# Substitutions in a minibinder against N-formylglutamate amidohydrolase

The target is N-formylglutamate amidohydrolase from Gammaproteobacteria.

Target sequence: MDHHSDFLGPDEPPPFEILDVAPAYPTLLVCDHATNRIPRRLGGLGVSAVDLETHFALDIGAASVTRAMSASLSLPAVLSGYSRLVVDCNRRLDDPTAFPPYFEEIFVPGNQGLTHEDRQARADALYWTYHRAVRDQLTALEAHAQAPAMLAIHSFTPQLNGQRRPWDIGILWDKDPRIPMPLLEALRREPAIVVGDNEPYSGKHPHDFTIDYHAEEAGLAHVSIEIRQDLIATPEGAERWAGILGEALQPILADPGLYTNWTA

Starting binder sequence: RSSEERERERERFKRLVRQLEELRDELERSRRRRDDRDDDYDFRDVEDLYSEFEKIFMEIFRLLRSSNSDEFRDFLRMFRR

The predicted pose of the binder on its target:
Amino acid sequence: MDHHSDFLGPDEPPPFEILDVAPAYPTLLVCDHATNRIPRRLGGLGVSAVDLETHFALDIGAASVTRAMSASLSLPAVLSGYSRLVVDCNRRLDDPTAFPPYFEEIFVPGNQGLTHEDRQARADALYWTYHRAVRDQLTALEAHAQAPAMLAIHSFTPQLNGQRRPWDIGILWDKDPRIPMPLLEALRREPAIVVGDNEPYSGKHPHDFTIDYHAEEAGLAHVSIEIRQDLIATPEGAERWAGILGEALQPILADPGLYTNWTA
Amino acid sequence: RSSEERERERERFKRLVRQLEELRDELERSRRRRDDRDDDYDFRDVEDLYSEFEKIFMEIFRLLRSSNSDEFRDFLRMFRR
């Protein structure tokens, strides 16, 4: 299917961005919630410009960390081109929160009363195009290793419902320990860093799609990383955390034994 | 508002949250675990469940406007990343 469909105008950004970097390791970065962009035809979903700048519409700072890690580790990356409010690339399409009618205290008027045709148009234009790009990049990395690895970069708000979250960074995983365990160990050597093991969110939870769909089901090494947003909201903070993660990840990614299918 | 009215609202909220959780479970059970990498996913298969979810969710949203928003904090966590 040609993505020159009517859903996006000819001057609108594509549904994904690829950082086409010669890979130093057979590993792909992904950023599902990279931007707050809403397709012009959807009129901002009726959400205010102020609310579109918040964590409801994107993972603040995650795209900056992803770009910095791609450059410093020499890893290719795929970033989503449109807001999670339009269709959440990190949800299964049969999960109604993939088209969120409501997010915390924010009402999303443009997501009320969606027809199946409305959902189909968004999925075809933004969701499957993104996930095909991720699959294509993993397939290209198979030229370098049998089972390439995948790193998902996210961020989380420092407060939820008025309650401060203590973690600087969360490492999210379920069964495959090959990246999460040594990453946790490396990060914990820095006593100033408060590291969450499946905190604030758990990789055991069934609602996350991207890691499960592309990596876990195929036995590829993977991890999902959540960084607290205030730490990475500036270019300097994003560079700092990309550096911390790069140092921790480099010896893990350099192990050729990582790139085999997990058979737990 | 009397303590009886506040208790009835809490009970209504709890019932709506249980209904929403049951509907979400039904949607997950009805999904096909497929290596479906094409772009022909068909939302007609779950349209009635989506419609029911939206109706229950809007009732919860009305309660958020008319009652103690602190009681809905755990509900918000159910739909968070």

All structures and binding effects described here are computed predictions, and experiments might show otherwise.

## 1. L27K and D42V

Together, L27K in the binder's first helix and D42V in the following loop are predicted to diminish binding. Neither the starting design nor this variant can be placed reliably on the target, so no contacts explain the difference. The starting design remains the parent, the best design so far.

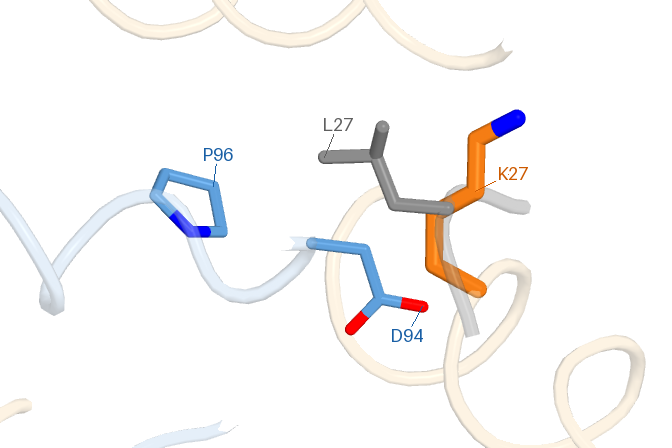
Binder substitution L27K near target D94 and P96, with the old side chain gray, the new one orange and target residues blue. Dashes in these pictures mark polar contacts in a single prediction; the discussion ignores those that don't recur across predictions.

## 2. R80S

R80S, at the end of the binder's third helix, is predicted to strengthen binding. The binder now takes up a defined position, with S80 lying against target F103 and E104 and hydrogen bonding to the E104 backbone. A neutral polar group may suit this target loop better than a long, charged arginine. The variant becomes the parent.

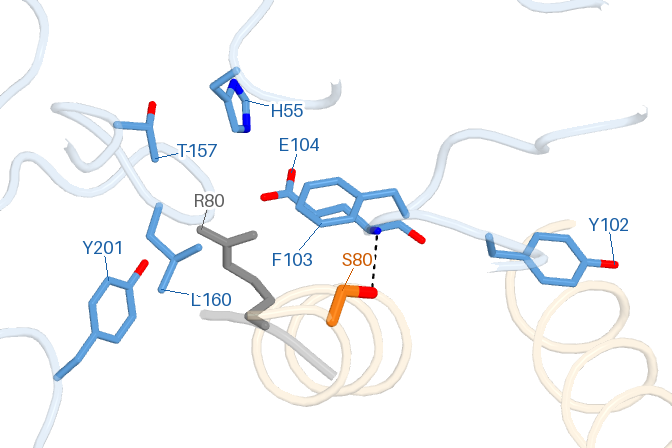
Binder substitution R80S amid target residues including Y102, F103 and E104.

## 3. R44Q and R73N

The combination of R44Q in helix 2 and R73N in helix 3 is predicted to be neutral. Glutamine preserves the packing against target H116, while asparagine gives up a salt bridge to target E105 and only grazes N161 and Q163. Binder R77 also loses its bridge to E105, suggesting that these ion pairs are dispensable. The parent is retained.

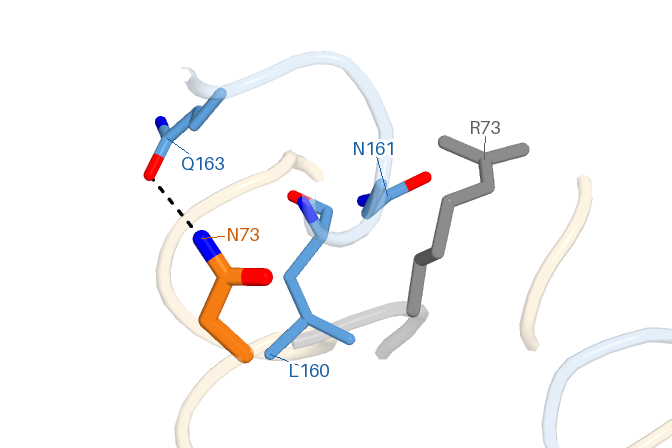
Binder substitution R73N near target L160, N161 and Q163, with the old binder overlaid on the new pose.

## 4. D74S

With D74S in helix 3, affinity is expected to stay about the same. Serine still hydrogen bonds to target N161, although the aspartate's packing and a bond from binder R77 to N161 disappear. A negative charge seems unnecessary beside this neutral amide. The substitution is not carried forward.

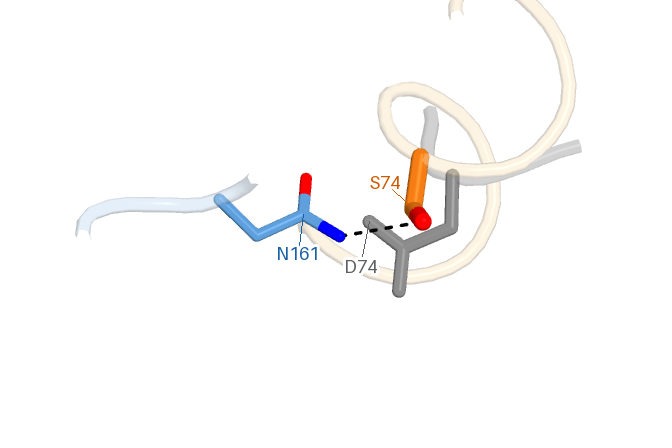
Binder substitution D74S beside target N161.

## 5. R24F

In helix 1, R24F is expected to enhance affinity. Arginine touches and hydrogen bonds to target H207; phenylalanine forgoes the bond but rests against both H207 and P96. Aromatic rings pair well with proline, which may explain the gain. Binder F53 also gains contact with target T97 and P101, while binder E47 leaves target H116. This variant is the new parent.

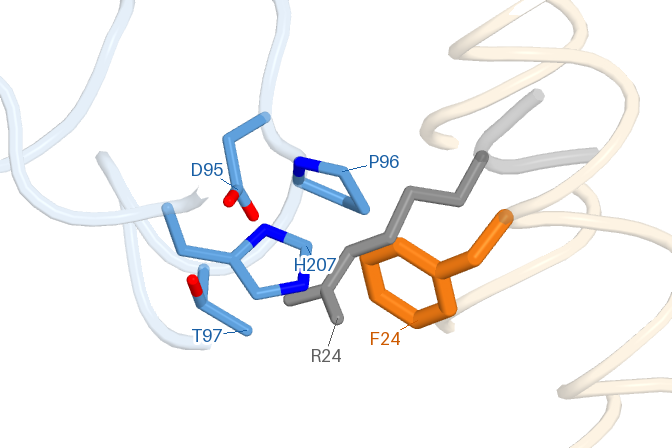
Binder substitution R24F with target D95, P96, T97 and H207.

## 6. S80V

S80V in helix 3 is predicted to weaken binding greatly. Valine still meets target F103 but loses the packing and backbone hydrogen bond at E104. Its branched, nonpolar side chain cannot satisfy a backbone polar group, a likely source of the penalty. Contacts also rearrange elsewhere, with binder F53 leaving target T97. The parent keeps serine.

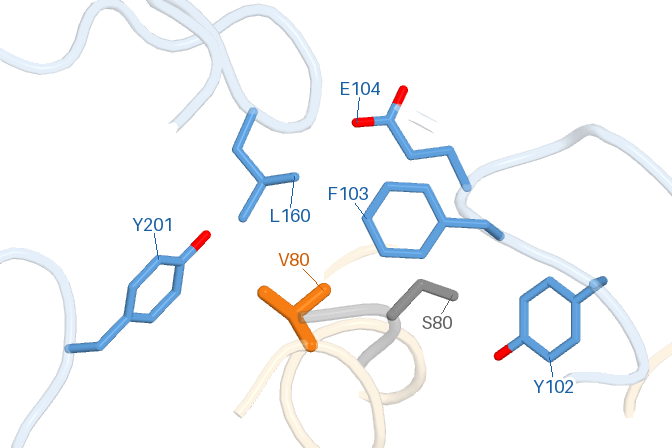
Binder substitution S80V with target Y102, F103, E104, L160 and Y201.

## 7. Y50K

Y50K in helix 2 is predicted to be strongly deleterious. The parent's tyrosine lies against target P96 and R119 and hydrogen bonds to the backbone of L93. With lysine, the complex has no reliable arrangement. Loss of the ring probably removes an anchor, and a positive charge near target R119 may add repulsion. The variant is discarded.

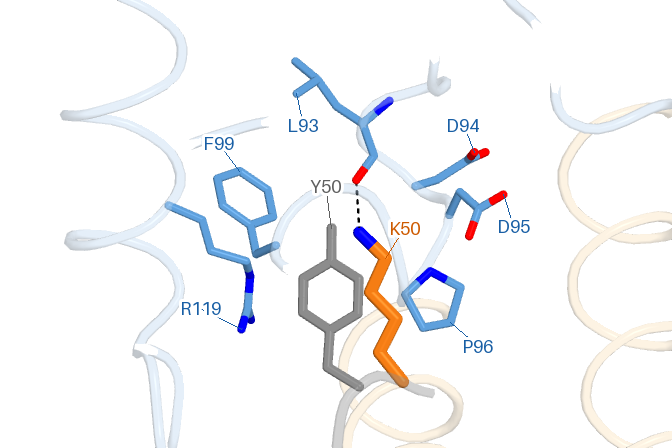
Binder substitution Y50K among target residues including L93, P96 and R119.

## 8. M78Y and F79L

The adjacent helix 3 substitutions M78Y and F79L are expected to reduce affinity. Methionine packs against target L160, whereas tyrosine merely brushes H205. Leucine at binder position 79 makes firmer contact with target Y102 than phenylalanine does. Losing the nonpolar fit at L160 may outweigh this, but the effects cannot be separated. Neither substitution is kept.

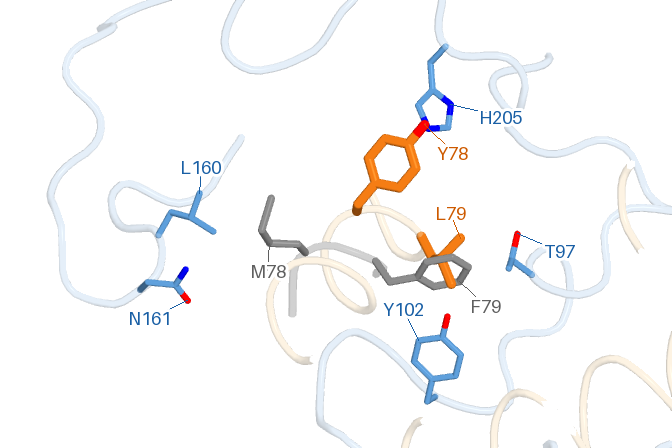
Binder substitutions M78Y and F79L with target T97, Y102, L160, N161 and H205.

## 9. F24L, R34E and L76P

Combining F24L in helix 1, R34E in the following loop and L76P in helix 3 is expected to hurt binding. The binder shifts, and leucine only skims the P96 region of the target. Charge reversal removes a salt bridge to target D94, while proline, a poor helix former, loses the contact with target E104. Any of these could contribute, and the parent stands.

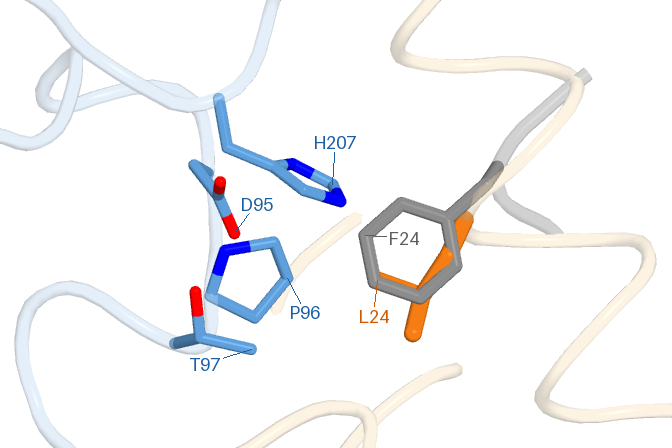
Binder substitution F24L near target D95, P96, T97 and H207.

## 10. L49K

No appreciable change in binding is predicted for L49K in helix 2. Leucine sits against target P96, while lysine makes only glancing contact with D94 and P96. Binder R31 loses its salt bridge to target D94, but new helix 1 contacts with target D95, T97 and P206 may compensate. Leucine stays in the parent.

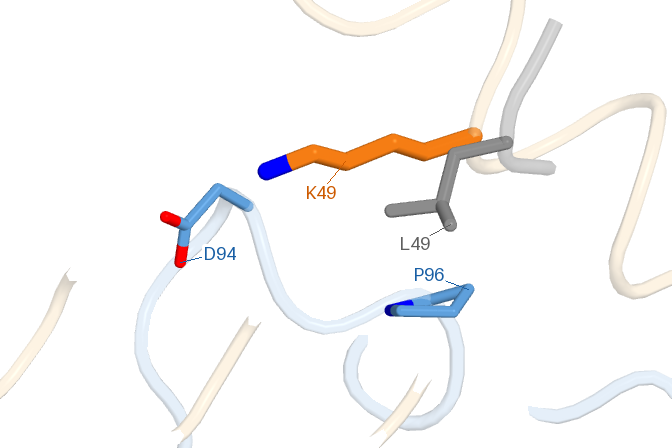
Binder substitution L49K beside target D94 and P96.

## 11. F79Y

Adding a hydroxyl through F79Y in helix 3 is predicted to diminish binding. Both rings lie at the fringe of target T97 and Y102, so direct contacts do not explain the result. The cost may be indirect, since binder M78 leaves target L160, among other rearrangements. The variant is set aside.

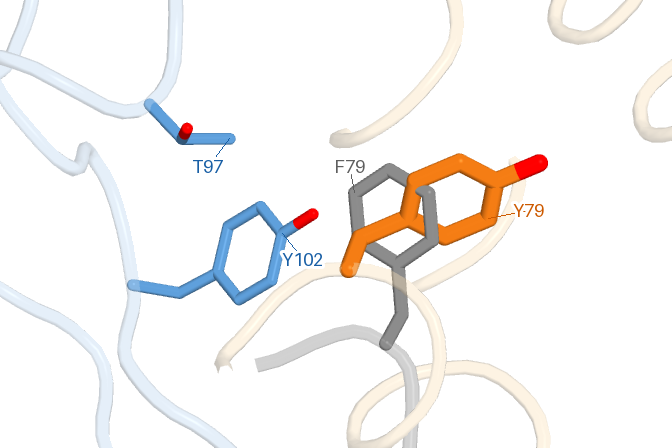
Binder substitution F79Y near target T97 and Y102.

## 12. R34Y, D39I and F53V

The loop substitutions R34Y and D39I, made with F53V in helix 2, are predicted to be deleterious. Tyrosine forfeits the salt bridge to target D94. Isoleucine touches target Y213 but loses the aspartate's hydrogen bond there and its contact with W128. Binder F53 spans target P96, T97, P101 and Y102, whereas valine reaches only P96. Reduced coverage is a plausible cause, though it is not isolated. The parent is unchanged.

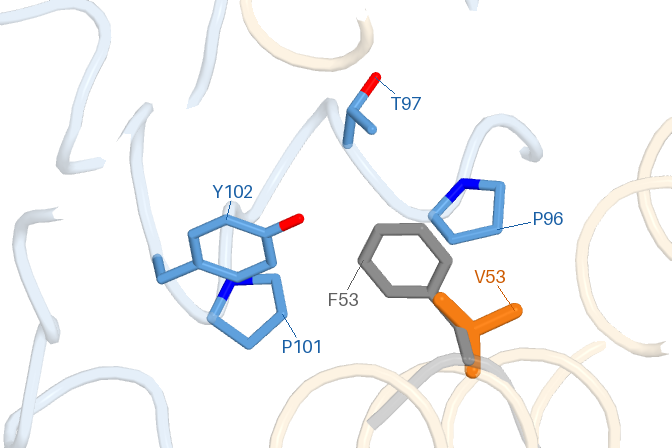
Binder substitution F53V with target P96, T97, P101 and Y102.

## 13. D39E, F43W and F61V

A variant with D39E in the loop and F43W and F61V in helix 2 is predicted to be neutral. Glutamate trades a hydrogen bond to target Y213 for a salt bridge to R132. Tryptophan occupies phenylalanine's site among target L93, F99, H116, R119 and Q120, losing A123 but hydrogen bonding to Q120. The smaller valine no longer reaches target F107. Gains and losses may cancel, and the variant is not adopted.

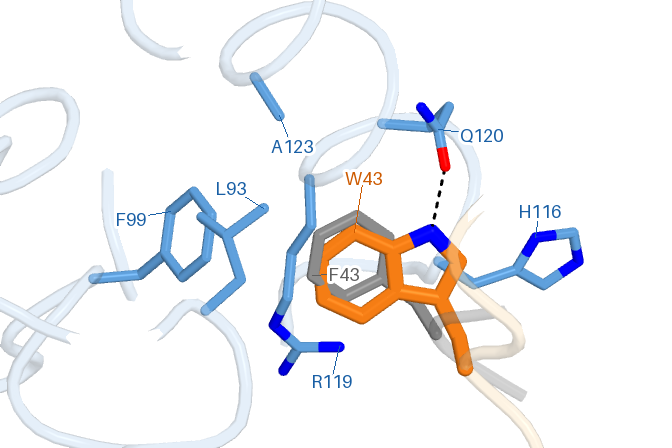
Binder substitution F43W with target L93, F99, H116, R119, Q120 and A123.

## 14. R44S

R44S, early in helix 2, is expected to reduce affinity. Both side chains contact target H116, so local packing offers little explanation, although binder D39 loses its hydrogen bond to target Y213. Because glutamine is tolerated in variant 3, side-chain length may matter more than charge. Arginine is retained.

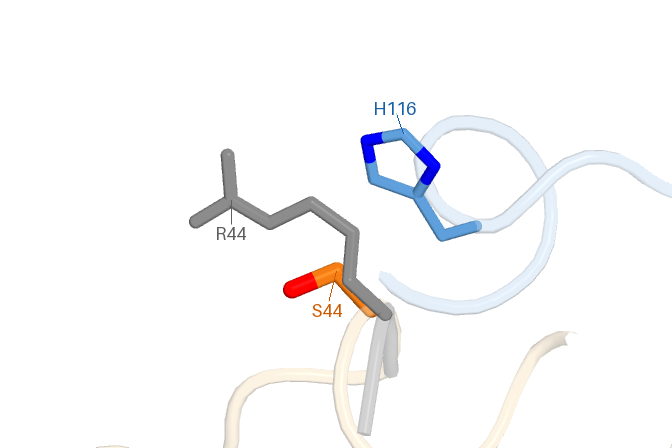
Binder substitution R44S beside target H116.

## 15. Y41I, F43W and M58G

Y41I in the loop, joined by F43W and M58G in helix 2, is predicted to boost binding. Isoleucine keeps tyrosine's contacts with target L93 and D94, and tryptophan again adds a hydrogen bond to target Q120. Glycine gives up methionine's contact with target F107 and scarcely meets Y102. Binder E47 replaces R44 against target H116.

Since F43W also occurs in neutral variant 13, its hydrogen bond cannot simply be credited with the gain. All three substitutions pass into the new parent.

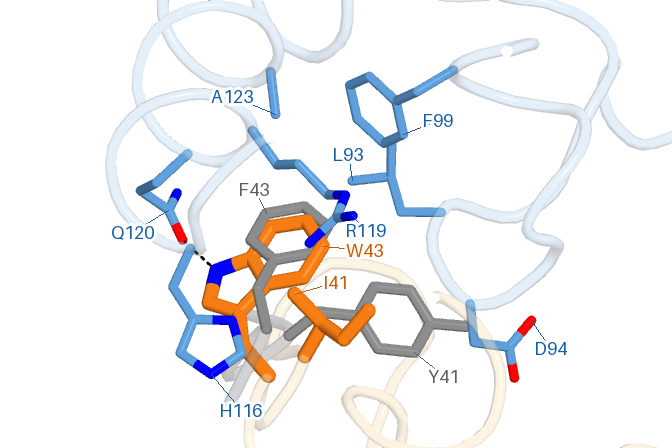
Binder substitutions F43W and Y41I amid target residues including L93, D94, F99 and Q120.

## 16. F53Y and S80Q

Pairing F53Y in helix 2 with S80Q in helix 3 is expected to help binding. Tyrosine preserves the aromatic coverage of target P96, T97 and P101. Glutamine keeps serine's contact with target F103 and its bond to the E104 backbone, and also bonds to the backbone of Y102. Its own backbone engages target R84. This richer network may underlie the improvement, although neither substitution is tested alone. Both are carried forward.

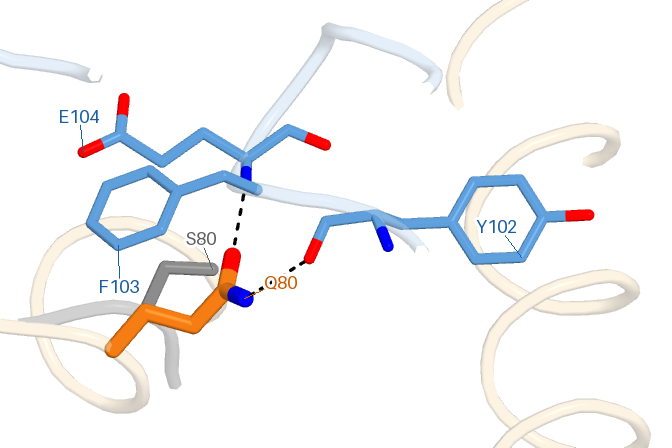
Binder substitution S80Q with target Y102, F103 and E104.

## 17. Y50H and R73K

Y50H in helix 2 and R73K in helix 3 are together predicted to leave binding essentially unchanged. Histidine stays against target D94, P96 and R119 but loses F99. It hydrogen bonds to R119 and the D94 backbone in place of the L93 backbone, so another polar ring can apparently serve here. Lysine loses arginine's salt bridge to target E105. The parent is kept.

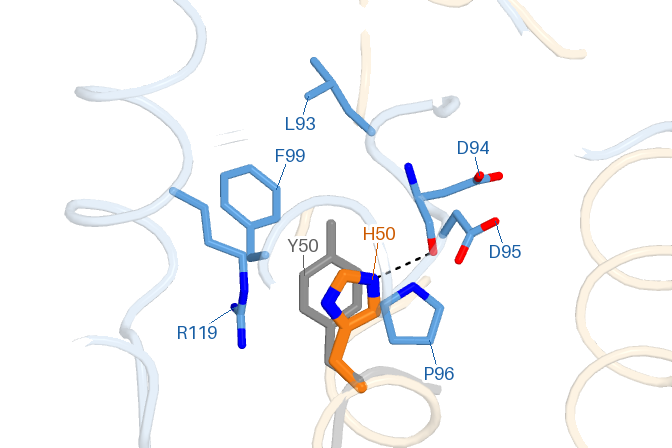
Binder substitution Y50H among target residues including L93, D94, P96 and R119.

## The final design

Variant 16 is the best overall and is predicted to bind far more strongly than the starting design. Relative to that sequence, it carries R24F, Y41I, F43W, F53Y, M58G and R80Q.

Final binder sequence: RSSEERERERERFKRLVRQLEELFDELERSRRRRDDRDDDIDWRDVEDLYSEYEKIFGEIFRLLRSSNSDEFRDFLRMFQR

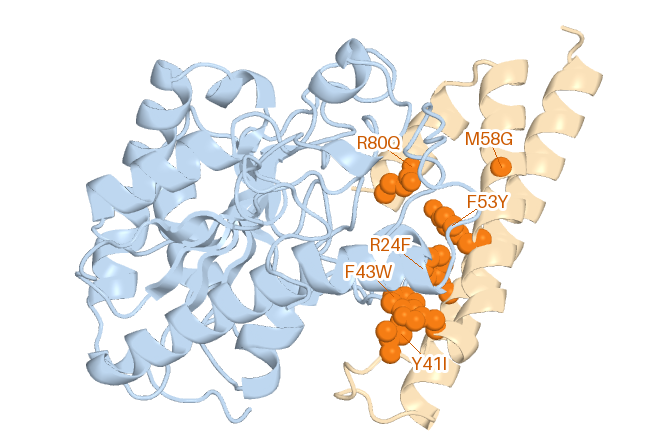
The final complex, with the target pale blue, the binder pale orange and side chains that differ from the start as orange spheres.

## What the target wants from a binder

The predictions favor aromatic side chains around target P96, supplied by binder positions 24, 50 and 53. Phenylalanine suits position 24, a hydrogen-bonding ring such as tyrosine or histidine suits 50, and phenylalanine or tyrosine suits 53. Another large aromatic at binder position 43 fills the site between target L93, F99 and the helix bearing Q120.

At binder position 80, the favored side chain is neutral and polar, either serine or glutamine, and hydrogen bonds to the target backbone around E104. Retaining binder R34 near target D94, together with M78 and F79, also appears preferable, although only position 79 is tested alone. Salt bridges to target E105 seem optional, and binder positions 49 and 74 tolerate the changes tried.

The predictions argue most strongly against lysine at binder position 50 and valine at 80. They also disfavor serine at 44, tyrosine at 79, and combinations that replace the ring at 24 or 53 with a smaller aliphatic group.